Binding along a strand edge of an iron/siderophore transporter's solute-binding protein

A tyrosine in a loop of the target marks this site, lying where the binder's N-terminal tail and first helix both come to rest. The target is the periplasmic solute-binding protein of an iron/siderophore ABC transporter from Gammaproteobacteria, possibly just one domain of it, and the binder is an 84-residue miniprotein. All structures and binding outcomes described here come from computational prediction, not from measurement.

Target sequence: MSLEKVISMKPDAYIMTGSKRGNSQVLPLGLQADPQEVNRQAERLLSRTGVSNIPTIEAKRAYGIYHHFYNHPWNIVGMAYLAKDIYPQTFSDLNPDDSWHYIVRHFTTLPDLPFVFSWQQGE

Starting binder: QLPKPKIVVYDEEEGGPRFFIKDGKLEVIEPEGEESEFEKDFFELMSKLFSGELTKKEFKKEFDKILKKQIKTLKKMYGIKLSQ

Co-folded model of the target and the binder:
């Protein structure tokens, strides 16, 4: 299904996934990501012809989330981000960043280095 | 109770949608193999949430059950032993 077909569905929320990978830096989320670079690339993706003026983007309902947010054994963190992105008032007391650091520190061998798990479209 | 949003998750690196939620139902667009236990837990809980089936309190209760399950799996996966 092409991007054009996805846009024609008129989604209430558009969630982009990406990761910081060797030759591909399309939406470089994840371990040791640079928040400023993530923002630049996310804004570039949202500025594409045919994307920038759909109701979803005009309503500021675009998000970025780390590529492995659902297909990994720590996807409880992805659940938290997604729930809060979609229902921000309902889950105003949910702190997904805290959950990520807790899991990394206590239940993985990964270093607790800077990590950009999510991005939210701004004003 | 909670609104039922239409959600699209798009993989910008591969250039295609991963899944979407429409009318409270989750559809995986091009599953690339068998669904893992972690993916099943994710889709089951999130589908119930976005279908309006769960209140916040019910979501948190199920969320906590899955959290405990995932902590067990992470300890096993990374070889972390419960020390006494």
């Amino acid at each position: 299904m092409s991007l054009e077909k996805v846009i024609s569905m008129k989604p209430d929320a558009y969630i982009m996934t990406g990761s910081k990978r060797g030759n591909s830096q399309v939406l470089p989320l994840g371990l040791q990501a640079d928040p400023q670079e993530v923002n630049r690339q996310a804004e570039r993706l949202l500025s594409r012809t045919g994307v920038s003026n759909i109701p979803t983007i005009e309503a500021k309902r675009a998000y970025g989330i780390y590529h492995h947010f659902y297909n990994h054994p720590w996807n409880i963190v992805g659940m938290a981000y997604l729930a809060k992105d979609i229902y921000p008032q309902t889950f105003s007391d949910l702190n997904p960043d805290d959950s990520w650091h807790y899991i990394v520190r206590h239940f993985t061998t990964l270093p607790d280095l800077p990590f950009v798990f999510s991005w939210q479209q701004g004003e | 109770q909670l609104p039922k949003p239409k959600i699209v998750v798009y993989d910008e690196e591969e250039g295609g949608p991963r899944f979407f939620i429409k009318d409270g139902k989750l559809e995986v667009i091009e599953p690339e193999g068998e669904e893992s236990e972690f993916e099943k837990d994710f889709f089951e809980l999130m589908s119930k949430l976005f279908s309006g089936e769960l209140t916040k309190k019910e979501f948190k209760k199920e969320f906590d059950k899955i959290l405990k399950k995932q902590i067990k799996t992470l300890k096993k996966m990374y070889g972390i032993k419960l020390s006494q």

That tyrosine is the target's Tyr87. Nearby, the binder's first strand pairs with the target's backbone from Ala13 to Thr17, while its helices cover a largely nonpolar surface including Ile76, Met79 and Leu82. Each round is compared with the parent sequence, the best design so far. Binder residues are spelled out in full, and three-letter names belong to the target.

Round 1. Replacing glutamate 13 with phenylalanine makes the modelled interaction much weaker. The loop glutamate only grazes Thr17, Ser19 and their neighbours, and the ring merely brushes Gln25. The binder shifts, and proline 3 loses hold of Tyr87. This mostly polar patch may offer a large hydrophobic group little shelter.

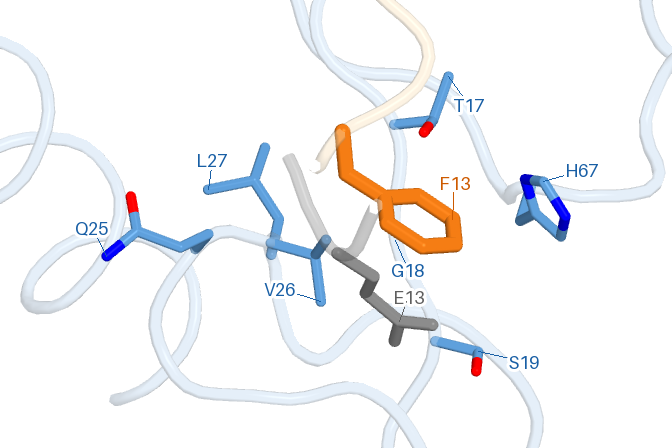
Glutamate 13 to phenylalanine near Thr17, Ser19 and Gln25, with the old side chain gray, the new one orange and target residues blue. Dashes in these pictures mark polar contacts in a single prediction; the description keeps to bonds found in a majority of the models.

Round 2. With proline 3 changed to valine, the binder is predicted to bind far more weakly. The proline lies against Tyr87 and hydrogen-bonds to it through the backbone, whereas the variant cannot be placed reliably. Proline restricts backbone rotation, so it plausibly holds the tail in shape for this contact.

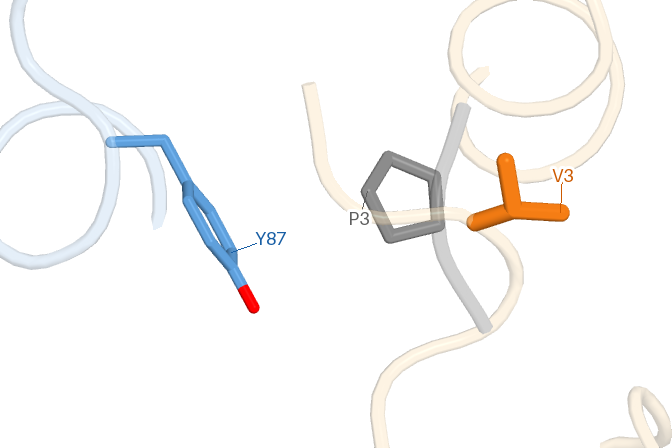
Proline 3 to valine beside the target's Tyr87.

Round 3. Tyrosine 10 to histidine comes out far behind in the prediction. This first-strand tyrosine rests against Leu3, Val6 and Tyr14 while its backbone pairs with Ile15 and Thr17. No dependable binding position emerges with histidine, whose smaller, more polar ring may fill that space poorly.

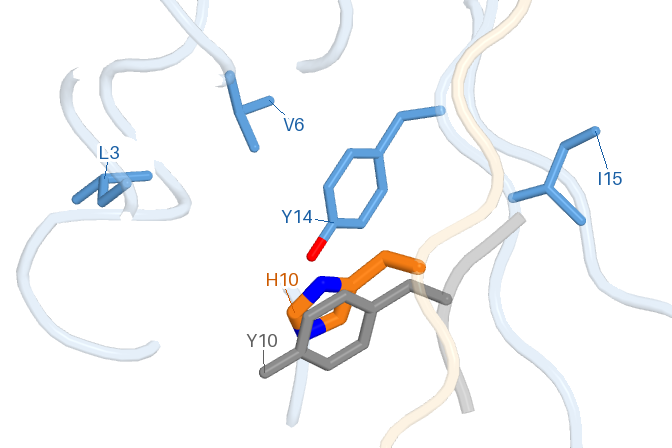
Tyrosine 10 to histidine among Leu3, Val6, Tyr14 and Ile15.

Round 4. Phenylalanine 19 to arginine, glutamate 39 to leucine, phenylalanine 63 to tryptophan and isoleucine 66 to valine together give a much poorer predicted binder. On the second strand, arginine keeps none of the old ring's steady contact with Phe69 and Tyr70. In the helices, leucine retains Tyr70 but loses Asn71, valine loses Met79, and tryptophan adds contact with Ser99 and a hydrogen bond to the Ile76 backbone. The binder shifts, and the blame cannot be divided.

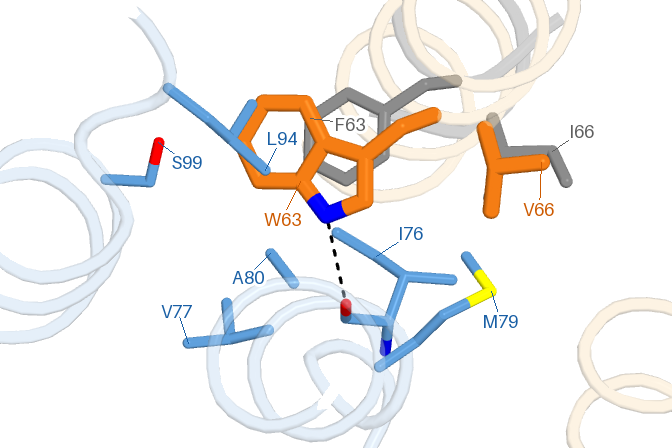
Phenylalanine 63 to tryptophan and isoleucine 66 to valine near Ile76, Met79, Ala80 and Ser99.

Round 5. Proline 3 to arginine, tyrosine 10 to methionine, phenylalanine 42 to lysine and phenylalanine 63 to leucine are jointly expected to hurt badly. The binder's placement becomes uncertain. Two of these positions have already proved sensitive, and the lysine puts a charge where a first-helix ring touched Phe69, Tyr70, Met79 and Leu82. Leucine also offers less surface to Ile76 and Ala80. Any of these could contribute.

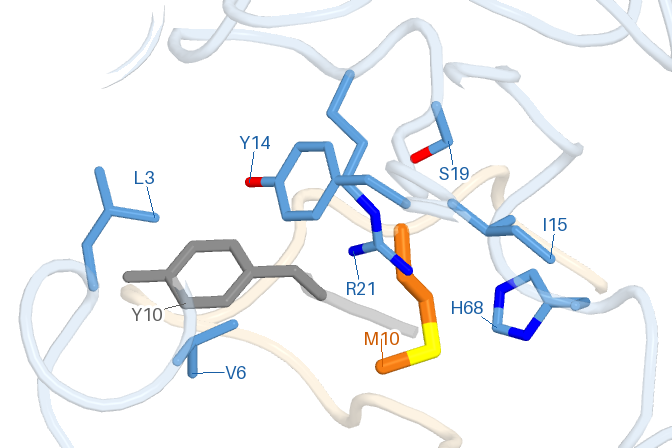
Tyrosine 10 to methionine near Leu3, Val6 and Tyr14, with the variant laid onto the earlier design's pose.

Round 6. The replacements are tyrosine 10 to phenylalanine, glutamate 12 to lysine, proline 17 to leucine and methionine 46 to valine. The modelled interaction gets far weaker, with no trustworthy arrangement of the complex. Glutamate 12, in the loop after the first strand, had a salt bridge with Arg48 and a hydrogen bond to Tyr14, so charge reversal is a reasonable suspect. However, the side chains facing Val6 and Met79 change too.

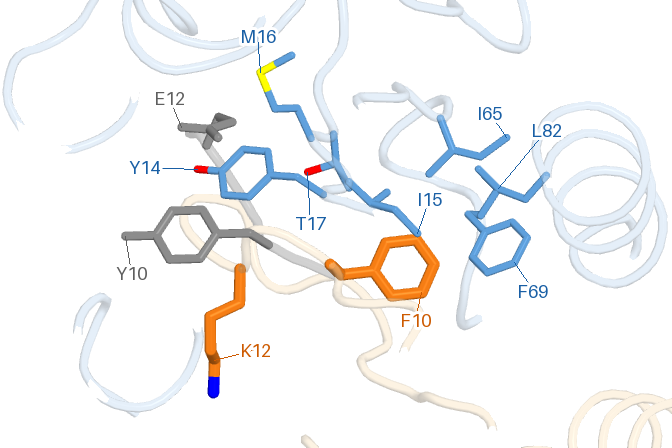
Tyrosine 10 to phenylalanine and glutamate 12 to lysine, shown with Tyr14, Ile15, Met16 and Thr17.

Round 7. Leucine 74 to phenylalanine leaves predicted binding about the same. From the second helix, the ring keeps the leucine's contacts with Trp74 and Phe107 but gives up Pro73. The patch seems to accept either hydrophobic shape, and the parent sequence stays as it is.

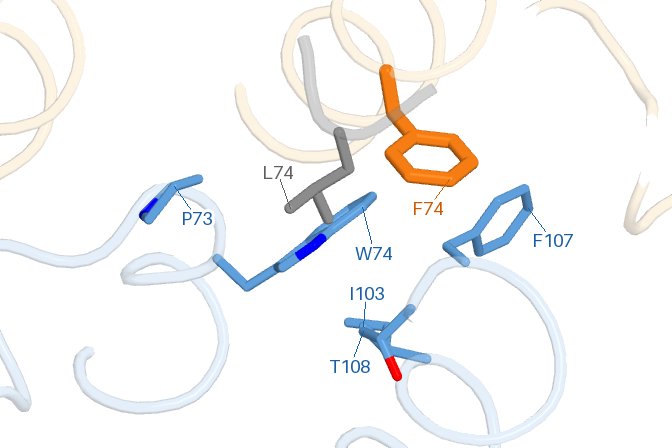
Leucine 74 to phenylalanine beside Pro73, Trp74 and Phe107.

Round 8. When glutamate 39 becomes methionine, predicted binding is much weaker. The first-helix glutamate lies against Tyr70 and Asn71, while methionine touches Asn75 instead. The binder moves, and its tail loses contacts with Tyr87. No salt bridge to the target is broken here, and the local contacts do not fully explain so large an effect.

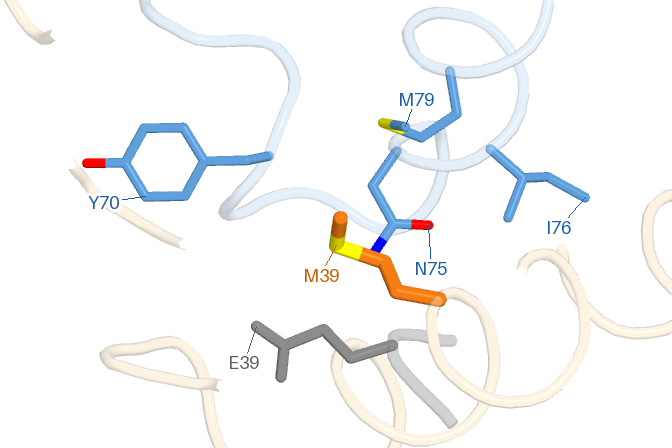
Glutamate 39 to methionine near Tyr70 and Asn75, with the old binder laid onto the new pose.

Round 9. Proline 17 to isoleucine comes out ahead in the prediction. On the second strand, proline touches Met1 and Val6, whereas isoleucine lies against Lys5 and Val6. A branched hydrophobic residue suits a strand and may fit this target helix better. Elsewhere, glutamate 13 gains contact with Gly22 and His67, and leucine 45 with Met79. This variant becomes the parent sequence.

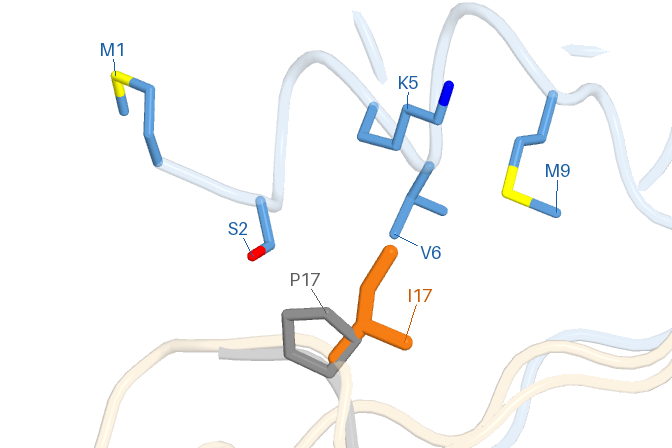
Proline 17 to isoleucine facing Met1, Lys5 and Val6.

Round 10. Changing lysine 6 to aspartate yields a far poorer predicted binder. Just before the first strand, lysine lies along Met9 and Pro11 and hydrogen-bonds to the Met9 backbone. Aspartate loses these contacts and brings a negative charge near Asp12, although its backbone pairing survives. The tail also loses contacts with Ile86 and Tyr87. These losses probably add up in this particular sequence.

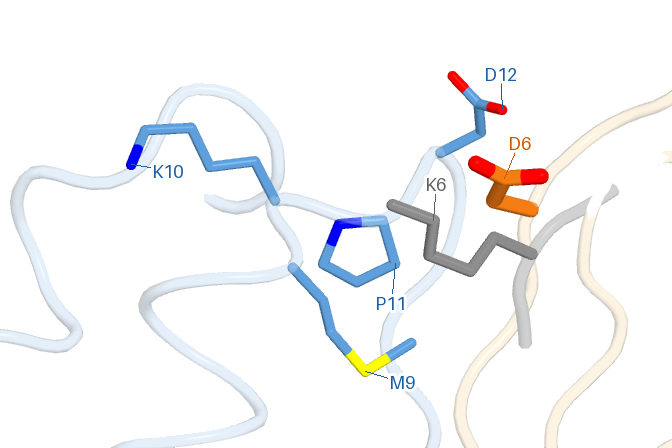
Lysine 6 to aspartate beside Met9, Pro11 and Asp12.

Round 11. Leucine 45 to asparagine makes the modelled interaction weaker. The first-helix leucine rests on Met79, which asparagine scarcely reaches. A polar amide is probably a poor partner for methionine's nonpolar side chain.

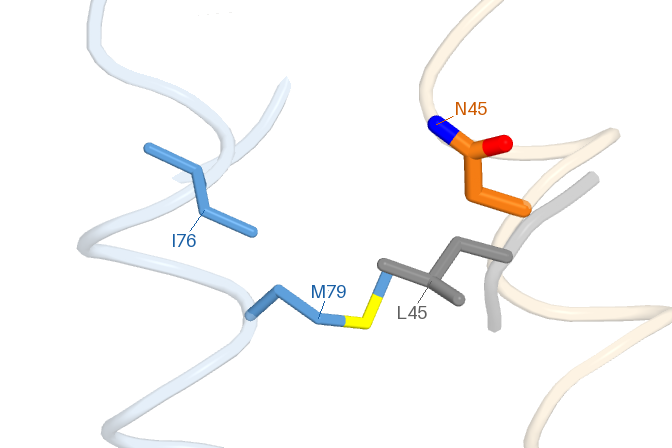
Leucine 45 to asparagine near Ile76 and Met79.

Round 12. The prediction hardly changes with phenylalanine 38 to tryptophan. This first-helix position keeps its contacts with His72 and Pro73 and its backbone hydrogen bond to Asn75, but loses Asn71. A larger ring apparently fits without adding anything, and it is not carried forward.

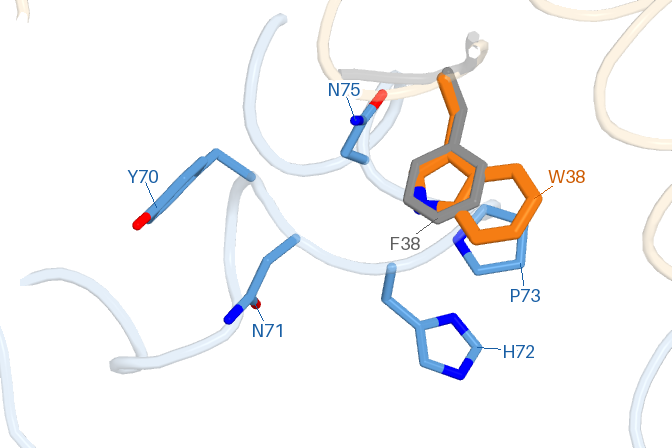
Phenylalanine 38 to tryptophan against Asn71, His72, Pro73 and Asn75.

Round 13. Leucine 67 to phenylalanine is expected neither to help nor to hurt. Both side chains touch Ile76 from the second helix, and the ring also reaches Tyr102 and Ile103. Wider contact does not by itself improve the prediction, so leucine stays.

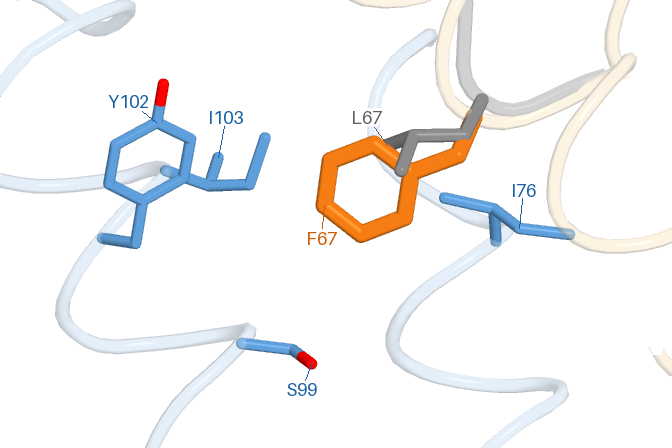
Leucine 67 to phenylalanine near Ile76, Tyr102 and Ile103.

Round 14. Isoleucine 7 to methionine, isoleucine 17 to threonine, phenylalanine 38 to glutamine and phenylalanine 59 to serine together fall far behind in the prediction. On the strands, methionine trades Ile86 for Ile15, and threonine leaves Lys5 and Val6 to hydrogen-bond with the Met1 backbone. On the helices, glutamine loses Asn71 and His72, and serine keeps Phe91 but loses Met79 and Ala83. The combined loss of nonpolar surface is a likely cause.

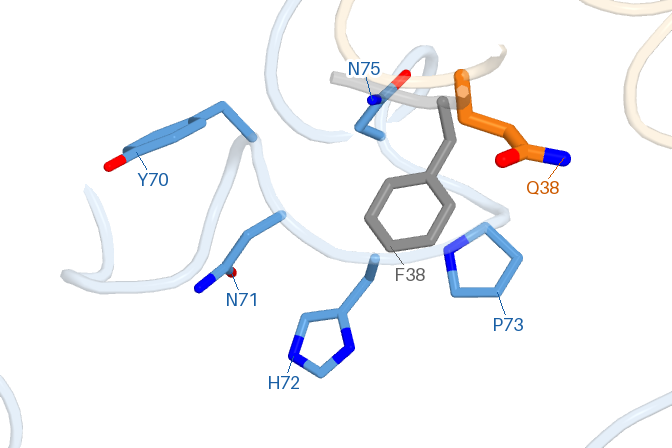
Phenylalanine 38 to glutamine near Asn71, His72, Pro73 and Asn75.

Round 15. With tyrosine 10 to phenylalanine, glutamate 12 to lysine, phenylalanine 19 to tyrosine and glutamate 39 to glutamine, the design is predicted to bind much more weakly. No reliable placement is found. The first two replacements recur from round 6, again removing the tyrosine hydroxyl and the acidic partner of Arg48. That casts suspicion on the pair without clearing the changes facing Phe69, Tyr70 and Asn71.

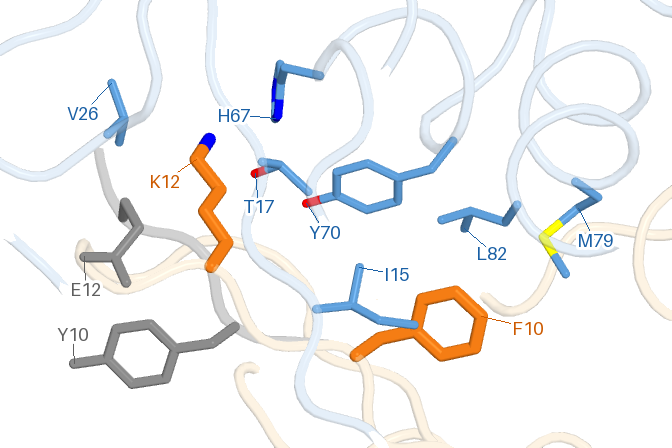
Glutamate 12 to lysine and tyrosine 10 to phenylalanine, shown with Ile15, Thr17 and Val26.

Round 16. Proline 5 to valine comes out level in the prediction and is not kept. Valine still meets Ile86 and Tyr87, though it loses Asp12. Unlike position 3, this part of the tail seems to accept either compact nonpolar residue.

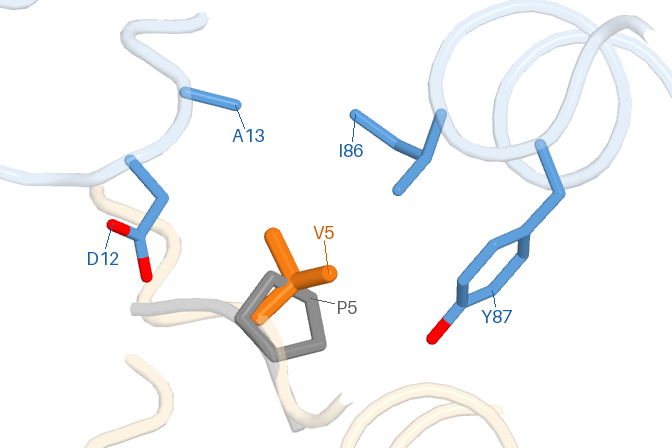
Proline 5 to valine beside Asp12, Ile86 and Tyr87.

Round 17. Lysine 6 to aspartate, phenylalanine 20 to tyrosine, phenylalanine 38 to tyrosine and methionine 46 to phenylalanine together make a better predicted binder, the new parent sequence. The tyrosines preserve the old contacts, with Met9 at position 20 and with Asn71, His72, Pro73 and Asn75 at position 38. Phenylalanine 46 keeps Leu82 but leaves Met79. Aspartate 6 still sits near Asp12, yet this time the tail holds on to Ile86 and Tyr87. Since aspartate alone is predicted to hurt badly, its effect appears to depend on the other replacements. The contacts do not explain the gain.

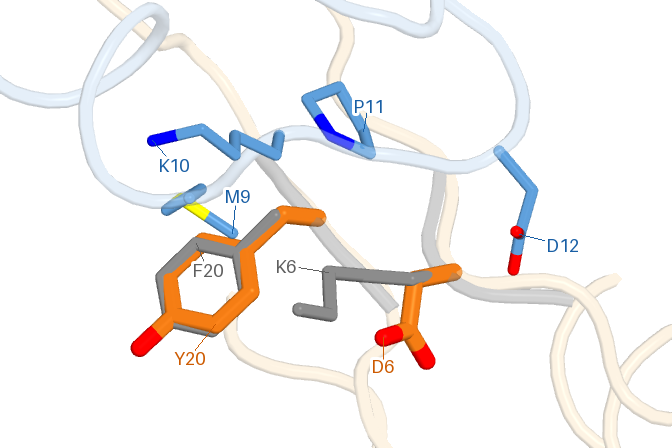
Lysine 6 to aspartate and phenylalanine 20 to tyrosine near Met9, Pro11 and Asp12.

Round 18. Phenylalanine 63 to tyrosine leaves the modelled interaction essentially unchanged. Either ring meets Ile76 and Ala80 from the second helix, and the hydroxyl finds no hydrogen-bond partner on the target. Phenylalanine is retained.

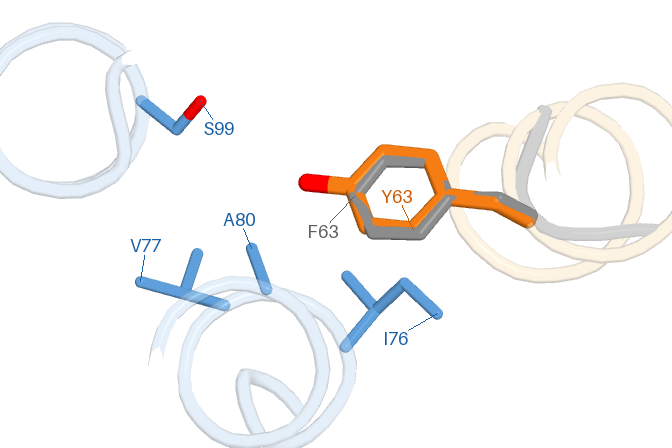
Phenylalanine 63 to tyrosine beside Ile76 and Ala80.

The best design overall comes from round 17 and carries aspartate 6, isoleucine 17, tyrosine 20, tyrosine 38 and phenylalanine 46. It is predicted to bind more tightly than the starting binder, with a confidently modelled interface.

Final binder: QLPKPDIVVYDEEEGGIRFYIKDGKLEVIEPEGEESEYEKDFFELFSKLFSGELTKKEFKKEFDKILKKQIKTLKKMYGIKLSQ

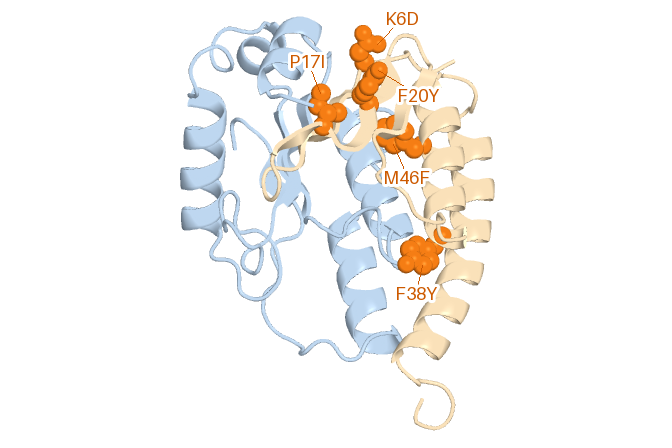
The whole final complex, with the target pale blue, the binder pale orange and side chains that differ from the start as orange spheres.

The predictions favor a binder that pairs its first strand with Ala13 to Thr17 and holds proline 3 against Tyr87. Along the strands and their loops, they favor tyrosine 10 and the branched isoleucine 17 against Val6, with glutamate 12 facing Arg48, although that glutamate is never replaced alone. On the helices, they favor nonpolar cover for Ile76, Met79 and Leu82, supplied by leucine 45 and the phenylalanines at 42, 46, 59 and 63. Of these, only leucine 45 is shown to matter by a single replacement. Position 38 accepts several aromatic rings, and larger rings at 67 and 74 bring no predicted gain.

The predictions argue against valine at 3, histidine at 10, a polar amide at 45, and trading the glutamates at 13 or 39 for bulky hydrophobic residues. Aspartate 6, close to the target's Asp12, is best avoided on its own, as it fares well only alongside the three aromatic replacements.